A phenylalanine flanked by two threonines marks one loop of the target, the tRNA threonylcarbamoyladenosine biosynthesis protein TsaE from Gammaproteobacteria. The binder is a 78-residue miniprotein.

Target sequence: MSVESAEANSVFLSDDATTERLGRLVQDAVTPSSSRWVVFLRGDLGAGKTTLVRGLMRGFGYDGAVKSPTFTLVEPYESDEYHVYHFDLYRLVDPEELEFVGLEDYLDAELPSTLILIEWPERGGSALPGADIEIDLEVTGTARRARLTGRSVKGLEAVASILSQRTVLGD

Starting binder: GEREREREREERRERRMLRILSYNLDRALSALYALLGIPNNPRGYLRGPVSIEDAIEAIEMVIDQAERLYDFVRRNRR

The predicted pose of the binder on its target:
């Protein structure tokens, strides 16, 4: 893949606040649907994945601590208005662990407004569902760059919507 | 009907939350057992020497996960 094609779907993230604003744009793009969403978050340690999730959760109105569940595998955020499950597969050794936490239950099409966020999805292999949106975060000097890829019809629409609002992210 | 489907969704949500919170506690305990040098399963997760700082983090995680499970069970007691 050429650098030029990657830049078409890329946004520059100058600091943590900007990364959090991208998270809020993602939350806004997935909220109108009453269906299930799967978002993959890729990038090395320190690339901003958890910062992005924090911004997303702030968009839902959640004001508590947001940390990657690296040891626990999954962090549930449940309220009357949203159902968000944040996975971190960094320490996943055996994909069968995903069966133990009942990943298939989160994929139930009857659950309204369910959002599944998966950090380090490459560790999950074929045990994972297909994503609607993939976000690749890369460190660039003291900043970050995010590349957004839609993987389903609704994912493509959501990515287009997010990118149409990139001026909210600033420079 | 609609009421029956809503009841079934609520029951599945409760089972899902119990599974998540129980598994999280199990993972936190596994991290602590690895620190103490106690084998807790044959897969050997989190094996190896850990620092005092890692021990504190593992203990705090166990406390946090136990409290979350307790609160959920207590709130859904009936």
């Amino acid at each position: 893949m050429s650098v030029e094609s990657a830049e078409a779907n890329s946004v520059f993230l100058s600091d943590d606040a900007t990364t959090e604003r991208l998270g809020r744009l993602v939350q806004d793009a997935v909220t109108p649907s009453s269906s299930r969403w799967v978002v993959f978050l890729r990038g090395d340690l320190g690339a901003g994945k958890t910062t992005l999730v924090r911004g997303l959760m702030r968009g839902f109105g959640y004001d508590g601590a947001v940390k990657s569940p690296t040891f626990t595998l999954v962090e549930p955020y449940e309220s009357d208005e949203y159902h968000v499950y944040h996975f971190d597969l960094y320490r996943l050794v055996d994909p069968e662990e995903l069966e133990f936490v009942g990943l298939e239950d989160y994929l139930d099409a009857e659950l309204p407004s369910t959002l599944i966020l998966i950090e380090w999805p490459e560790r999950g292999g074929s045990a994972l569902p297909g994503a609607d949106i993939e976000i690749d975060l890369e460190v660039t000097g003291t900043a970050r760059r995010a590349r957004l890829t839609g993987r389903s019809v609704k994912g493509l629409e959501a990515v287009a919507s997010i990118l149409s609002q990139r001026t909210v992210l600033g420079d | 009907g609609e009421r029956e489907r809503e009841r079934e969704r609520e029951e599945r949500r409760e089972r899902r939350m119990l599974r998540i919170l129980s598994y999280n506690l199990d993972r936190a305990l596994s991290a602590l057992y690895a620190l103490l040098g106690i084998p807790n399963n044959p897969r050997g997760y989190l094996r190896g020497p850990v620092s005092i700082e890692d021990a504190i983090e593992a203990i705090e995680m166990v406390i946090d996960q136990a409290e979350r499970l307790y609160d959920f069970v207590r709130r859904n007691r009936r």

Structures and outcomes here are computed, not measured, with each mutation's effect inferred from how a model rates the predicted interface. Each step mutates the baseline, the best binder so far. The starting design has no reliable placement on the target.

## Step 1: Positions 17 and 24

What do Met17Leu and Asn24Arg do in the binder's first helix, where neither original residue has a known partner? The variant ranks worse and is dropped. It too lacks a reliable placement, so no contact explains the decline.

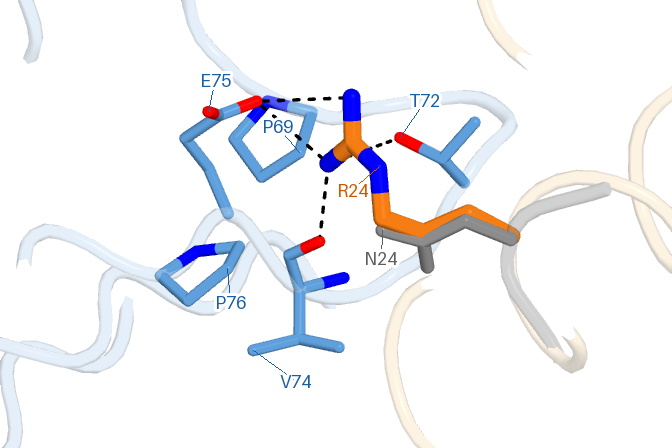
Asn24Arg with target Thr72, Val74 and Glu75; in close-ups the old side chain is gray, the new one orange and target residues blue. These views use one predicted model apiece and draw its polar contacts as dashes; a bond that most other predictions lack is treated as absent in the text.

## Step 2: Positions 27 and 43

How does the binder fare with Arg27Glu in the first helix and Arg43Met in the loop, replacing two arginines with no established contacts? It scores below the baseline, which stays. The pair makes the binder more negative, possibly a drawback against an acidic target, but no dependable structure supports that idea.

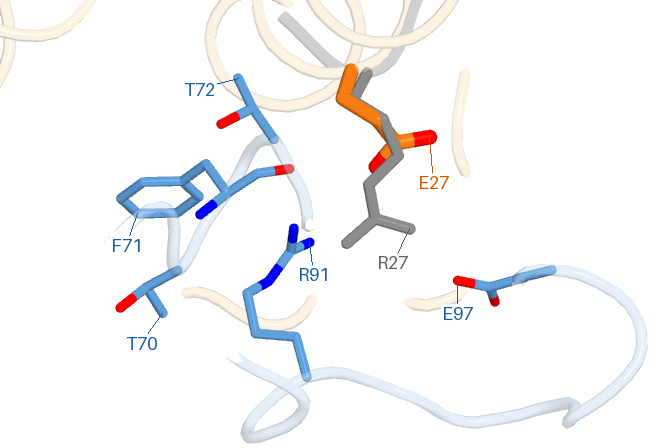
Arg27Glu with target Phe71, Thr72, Arg91 and Glu97.

## Step 3: Positions 12 and 20

What follows from Arg12Asn and Ile20Tyr, at two first-helix positions with no defined partners? The design ranks worse and is set aside. Its position on the target remains uncertain, leaving the cause unknown.

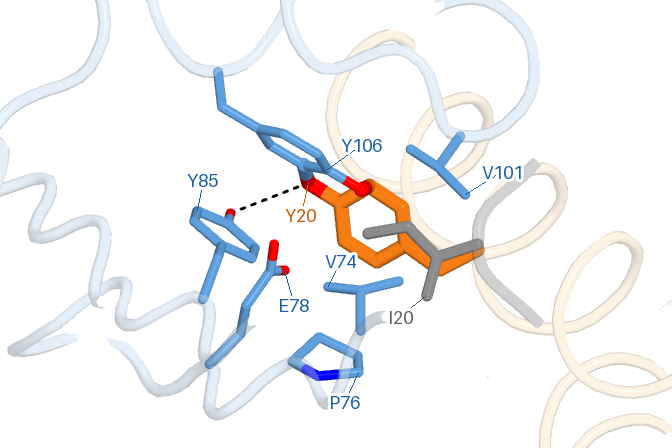
Ile20Tyr with target Val74, Pro76, Tyr85 and Tyr106.

## Step 4: Positions 31 and 68

Do Ala31Trp in the first helix and Arg68Gly in the second, also without known contacts, change the prediction? The variant scores about level with the baseline and is not kept. Adding a large ring and removing a long side chain still leaves the binder unplaced.

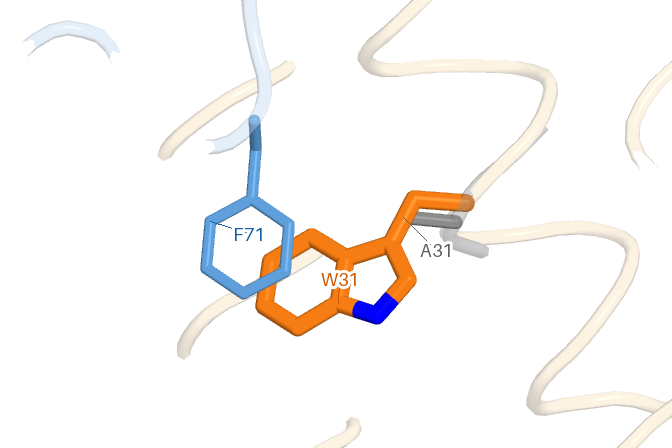
Ala31Trp with target Phe71.

## Step 5: Positions 21 and 23

What happens with Leu21Tyr and Tyr23Phe, two more first-helix residues lacking defined partners? This design is expected to be a stronger binder and becomes the baseline.

It now has a credible placement. Phe23 lies against the target's Leu73, Glu97, Phe100 and Val101, while Tyr21 makes no consistent contact. An aromatic ring suits that mostly nonpolar patch, but the old tyrosine had one too, so the contacts do not explain the gain or assign it to either mutation.

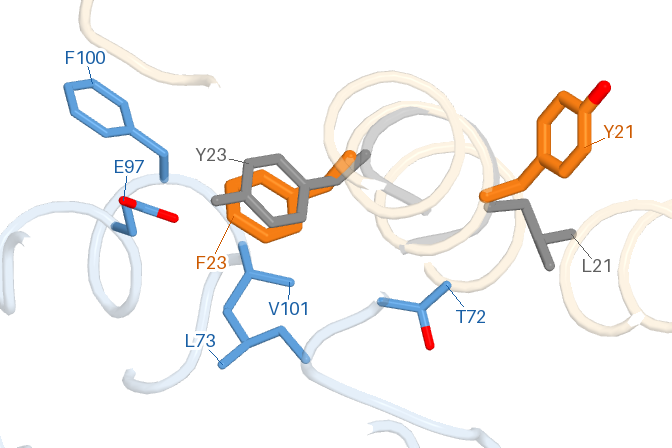
Tyr23Phe and Leu21Tyr with target Leu73, Glu97, Phe100 and Val101.

## Step 6: Positions 49 and 50

In the binder's loop, Pro49 makes a backbone hydrogen bond to target Arg91, and Val50 rests on target Phe71. What do Pro49Glu and Val50Ile bring? The variant scores below the baseline and is discarded.

The binder shifts, and neither new residue holds a contact. Its Met61 and Gln65 reach target Phe71 and Thr72, respectively. However, its Arg16 leaves target Leu111, its Arg43 leaves target Phe100, and its Arg47 loses a backbone bond to target Arg91. These losses may outweigh the gains.

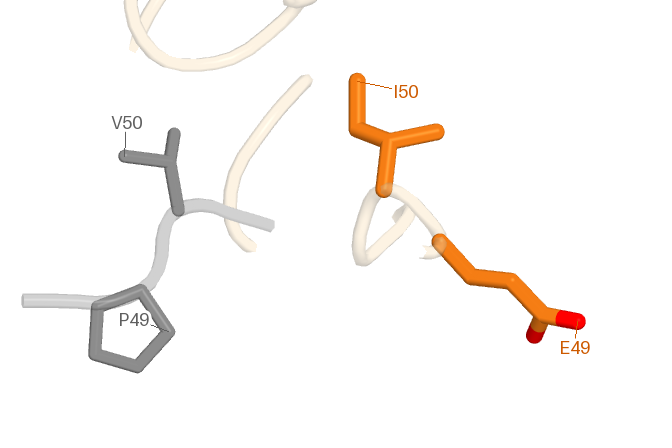
Val50Ile and Pro49Glu, with the old binder overlaid on the new pose and no target residue near enough to draw.

## Step 7: Positions 23 and 44

Binder Phe23 sits against target Leu73, Glu97, Phe100 and Val101, while Gly44 in the loop has no regular partner. How do Phe23Tyr and Gly44Ala fare? The design ranks far worse, and the baseline stands. Adding just a hydroxyl and a methyl group leaves no reliable placement, so there are no contacts to reveal why.

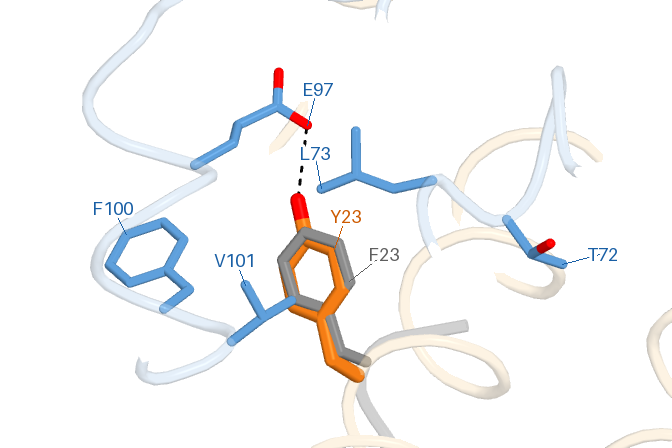
Phe23Tyr with target Leu73, Glu97, Phe100 and Val101.

## Step 8: Positions 45, 49 and 50

What if Tyr45Gln, at a loop residue touching target Val93, joins Pro49Glu and Val50Ile, whose original residues meet target Arg91 and Phe71? The ranking is essentially unchanged, and the variant is not adopted.

All three positions keep their partners. Binder Gly44 gains a backbone hydrogen bond to target Glu97, and binder Leu46 reaches target Arg91, while binder Gly48 loses its bond to that arginine. Glu49 and Ile50 evidently need not displace the loop, perhaps because position 49 bonds through its backbone and isoleucine resembles valine.

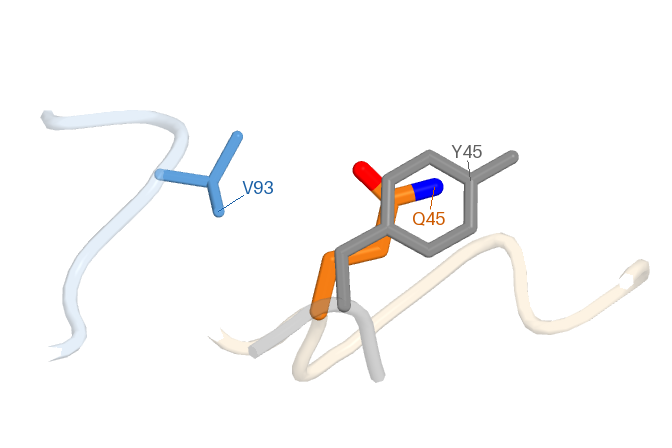
Tyr45Gln with target Val93.

## Step 9: Positions 16, 23 and 50

Binder Arg16 lies on target Tyr106 and Leu111, Phe23 on the patch around target Phe100, and Val50 on target Phe71. What comes of Arg16Tyr, Phe23Met and Val50Trp? The model predicts a weaker binder, so none is kept.

The placement becomes uncertain. Losing the charge at 16, losing the ring at 23 or crowding position 50 could each be responsible.

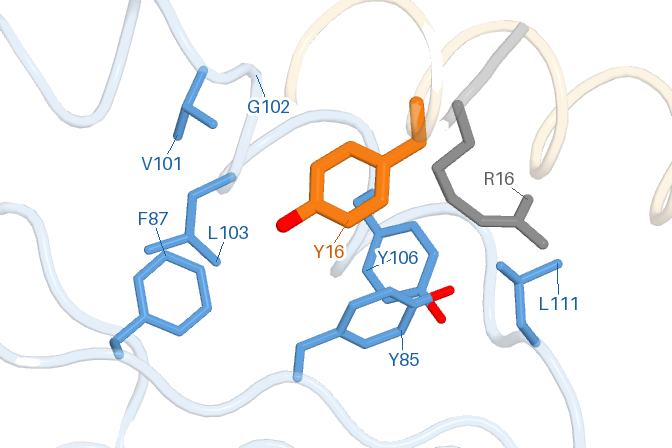
Arg16Tyr with target Tyr85, Val101, Tyr106 and Leu111.

## Step 10: Positions 45 and 58

Binder Tyr45 touches target Val93, and Ala58 in the second helix touches target Phe71. What is the effect of Tyr45Gln with Ala58Ile? The pair scores above the baseline and is carried forward.

Both positions retain their partners, and binder Leu46 gains contact with target Arg91. Isoleucine plausibly covers the Phe71 ring more fully than alanine does, although Ala58Ile is never tested alone.

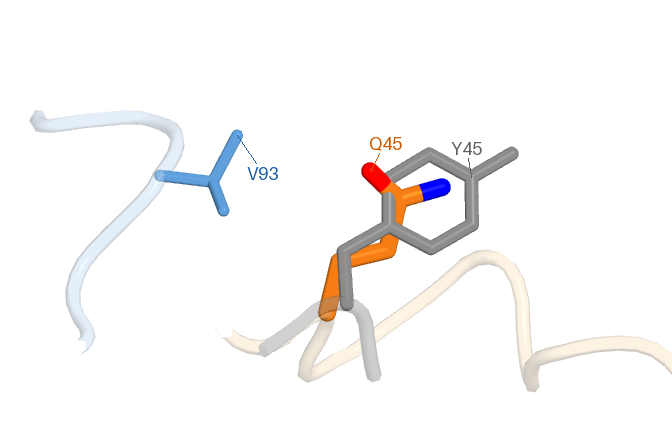
Tyr45Gln alongside target Val93.

## Step 11: Positions 46, 47 and 57

Binder Leu46 contacts target Phe71 and Arg91, and binder Glu57 also meets Phe71. Binder Arg47 bonds backbone to backbone with target Arg91 and lies against target Arg123 despite their like charges. What do Leu46Trp, Arg47Asp and Glu57Tyr do? The design ranks worse and is dropped.

Tyr57 still touches target Phe71, but Trp46 and Asp47 have no lasting contacts. Binder Gln45 and Pro49 also lose target Val93 and Arg91, respectively. Aspartate might seem a natural match for two arginines, yet the loop disengages, suggesting that its fit matters more than charge matching.

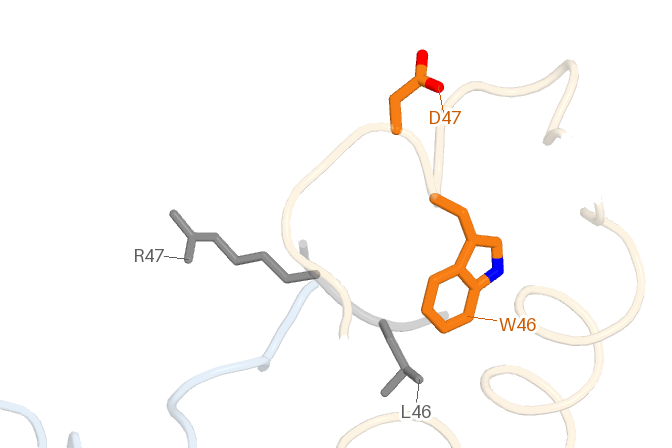
Arg47Asp and Leu46Trp, with the old binder superimposed on the new pose and no target residue within drawing range.

## Step 12: Positions 20, 47 and 57

Binder Ile20 nestles among target Val74, Pro76, Tyr85 and Tyr106, Arg47 meets target Arg91 and Arg123, and Glu57 meets target Phe71. How do Ile20Tyr, Arg47Phe and Glu57Leu compare? The variant scores far below the baseline and is rejected.

No dependable placement remains. Tyrosine may be too large for the space isoleucine fills, which would fit step 3, but the other two mutations may also contribute.

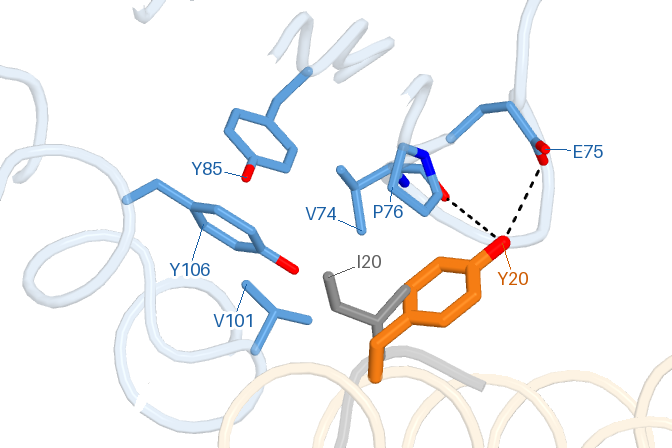
Ile20Tyr with target Val74, Pro76, Tyr85, Val101 and Tyr106.

## Step 13: Positions 44, 50 and 61

Binder Gly44 grazes target Glu97, Val50 rests on target Phe71, and Met61 in the second helix contacts target Pro69 and Thr72. What results from Gly44Ala, Val50Ile and Met61Leu? The design ranks better, and all three enter the baseline.

Ala44 and Ile50 keep the same partners, while Leu61 trades target Pro69 for Phe71 and retains Thr72. A closer nonpolar wrap around Phe71 is a plausible reason, though the credit cannot be divided.

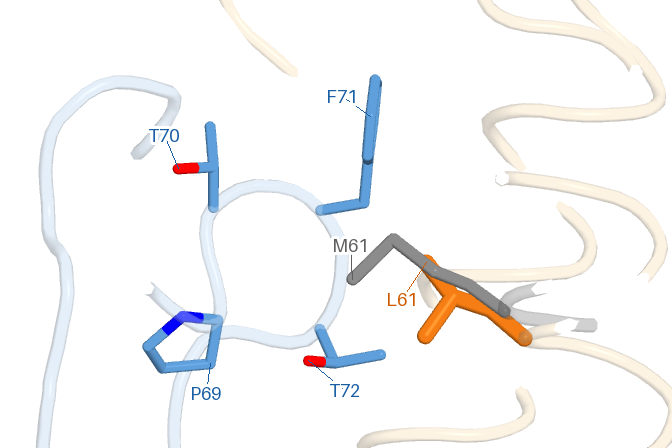
Met61Leu with target Pro69, Thr70, Phe71 and Thr72.

## Step 14: Positions 23 and 40

Binder Phe23 contacts target Leu73, Glu97, Phe100 and Val101, whereas Asn40 in the loop has no consistent partner. What do Phe23Tyr and Asn40Gly yield? The variant is expected to be a stronger binder and becomes the baseline.

Gly40 makes no regular contact. Tyr23 keeps the three nonpolar partners and hydrogen-bonds to target Glu97, so it seems to suit both the oily patch and its acidic edge. Tyr23 and Ala44 also occur together in step 7, where the design ranks far worse, so their effect appears to depend on the surrounding sequence.

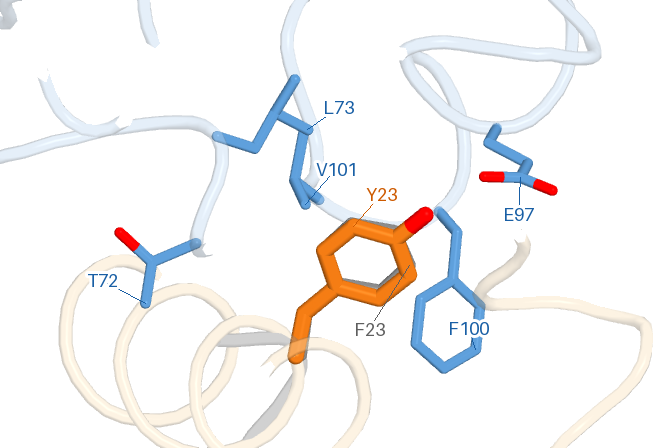
Phe23Tyr with target Thr72, Leu73, Glu97, Phe100 and Val101.

## Step 15: Positions 19 and 72

Binder Arg19 in the first helix leans on target Val101, and binder Phe72 in the second has no steady partner. What changes with Arg19Leu and Phe72Leu? This design scores above the baseline, and both mutations stay.

Leu19 keeps the Val101 contact, probably a better nonpolar match than arginine, while Leu72 remains without a partner. Binder Arg13 reaches target Glu78, and binder Asn24 hydrogen-bonds to the backbone of target Leu73. Binder Arg27 loses contact with that leucine and its bond to the backbone of target Phe71. The gain may therefore also reflect a resettling of the helix.

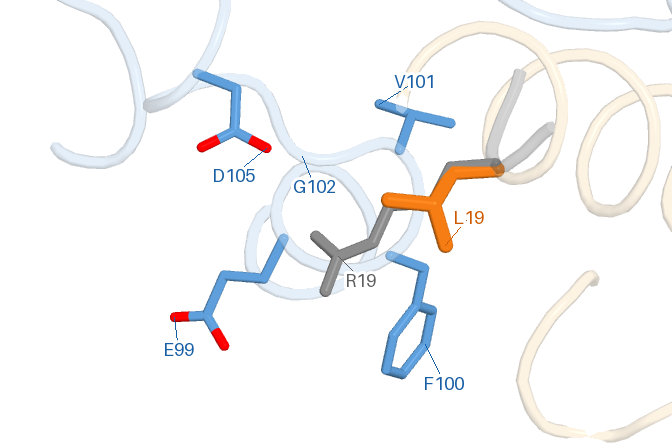
Arg19Leu with target Phe100, Val101 and Gly102.

## What the target wants

The best design comes from step 15. It ranks far better than the start and has a confidently predicted interface.

Its sequence: GEREREREREERRERRMLLIYSYNLDRALSALYALLGIPGNPRAQLRGPISIEDAIEIIELVIDQAERLYDLVRRNRR

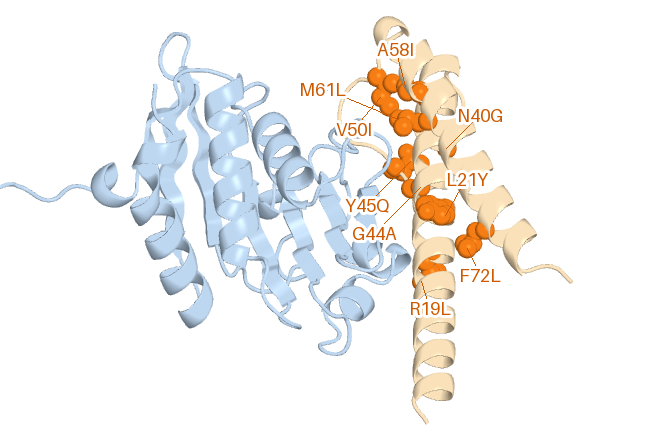
The whole final complex, with the target pale blue, the binder pale orange and side chains that differ from the start as orange spheres.

The predictions favor a nonpolar cradle for target Phe71, built from binder Leu46, Ile50, Ile58 and Leu61. Along the first helix, they favor leucine at 19 against target Val101, isoleucine at 20 between target Val74, Pro76, Tyr85 and Tyr106, and an aromatic ring at 23. In the final sequence, that ring is a tyrosine that also bonds to target Glu97.

Polar contacts surround these patches in the model. Binder Arg12, Arg16, Arg27 and Arg68 form salt bridges with target Glu110, Glu78, Glu97 and Glu75, respectively. Binder Asn24 bonds to the backbone of target Leu73 and Val74, while binder Arg47 and Pro49 hold target Arg91 through backbone hydrogen bonds.

The predictions discourage large aromatics at binder positions 20, 46 and 50, and replacing Asn24 or the arginines at 12, 16, 27 and 47. Each of these changes comes bundled with others, so the cautions are strongest for the combinations tested.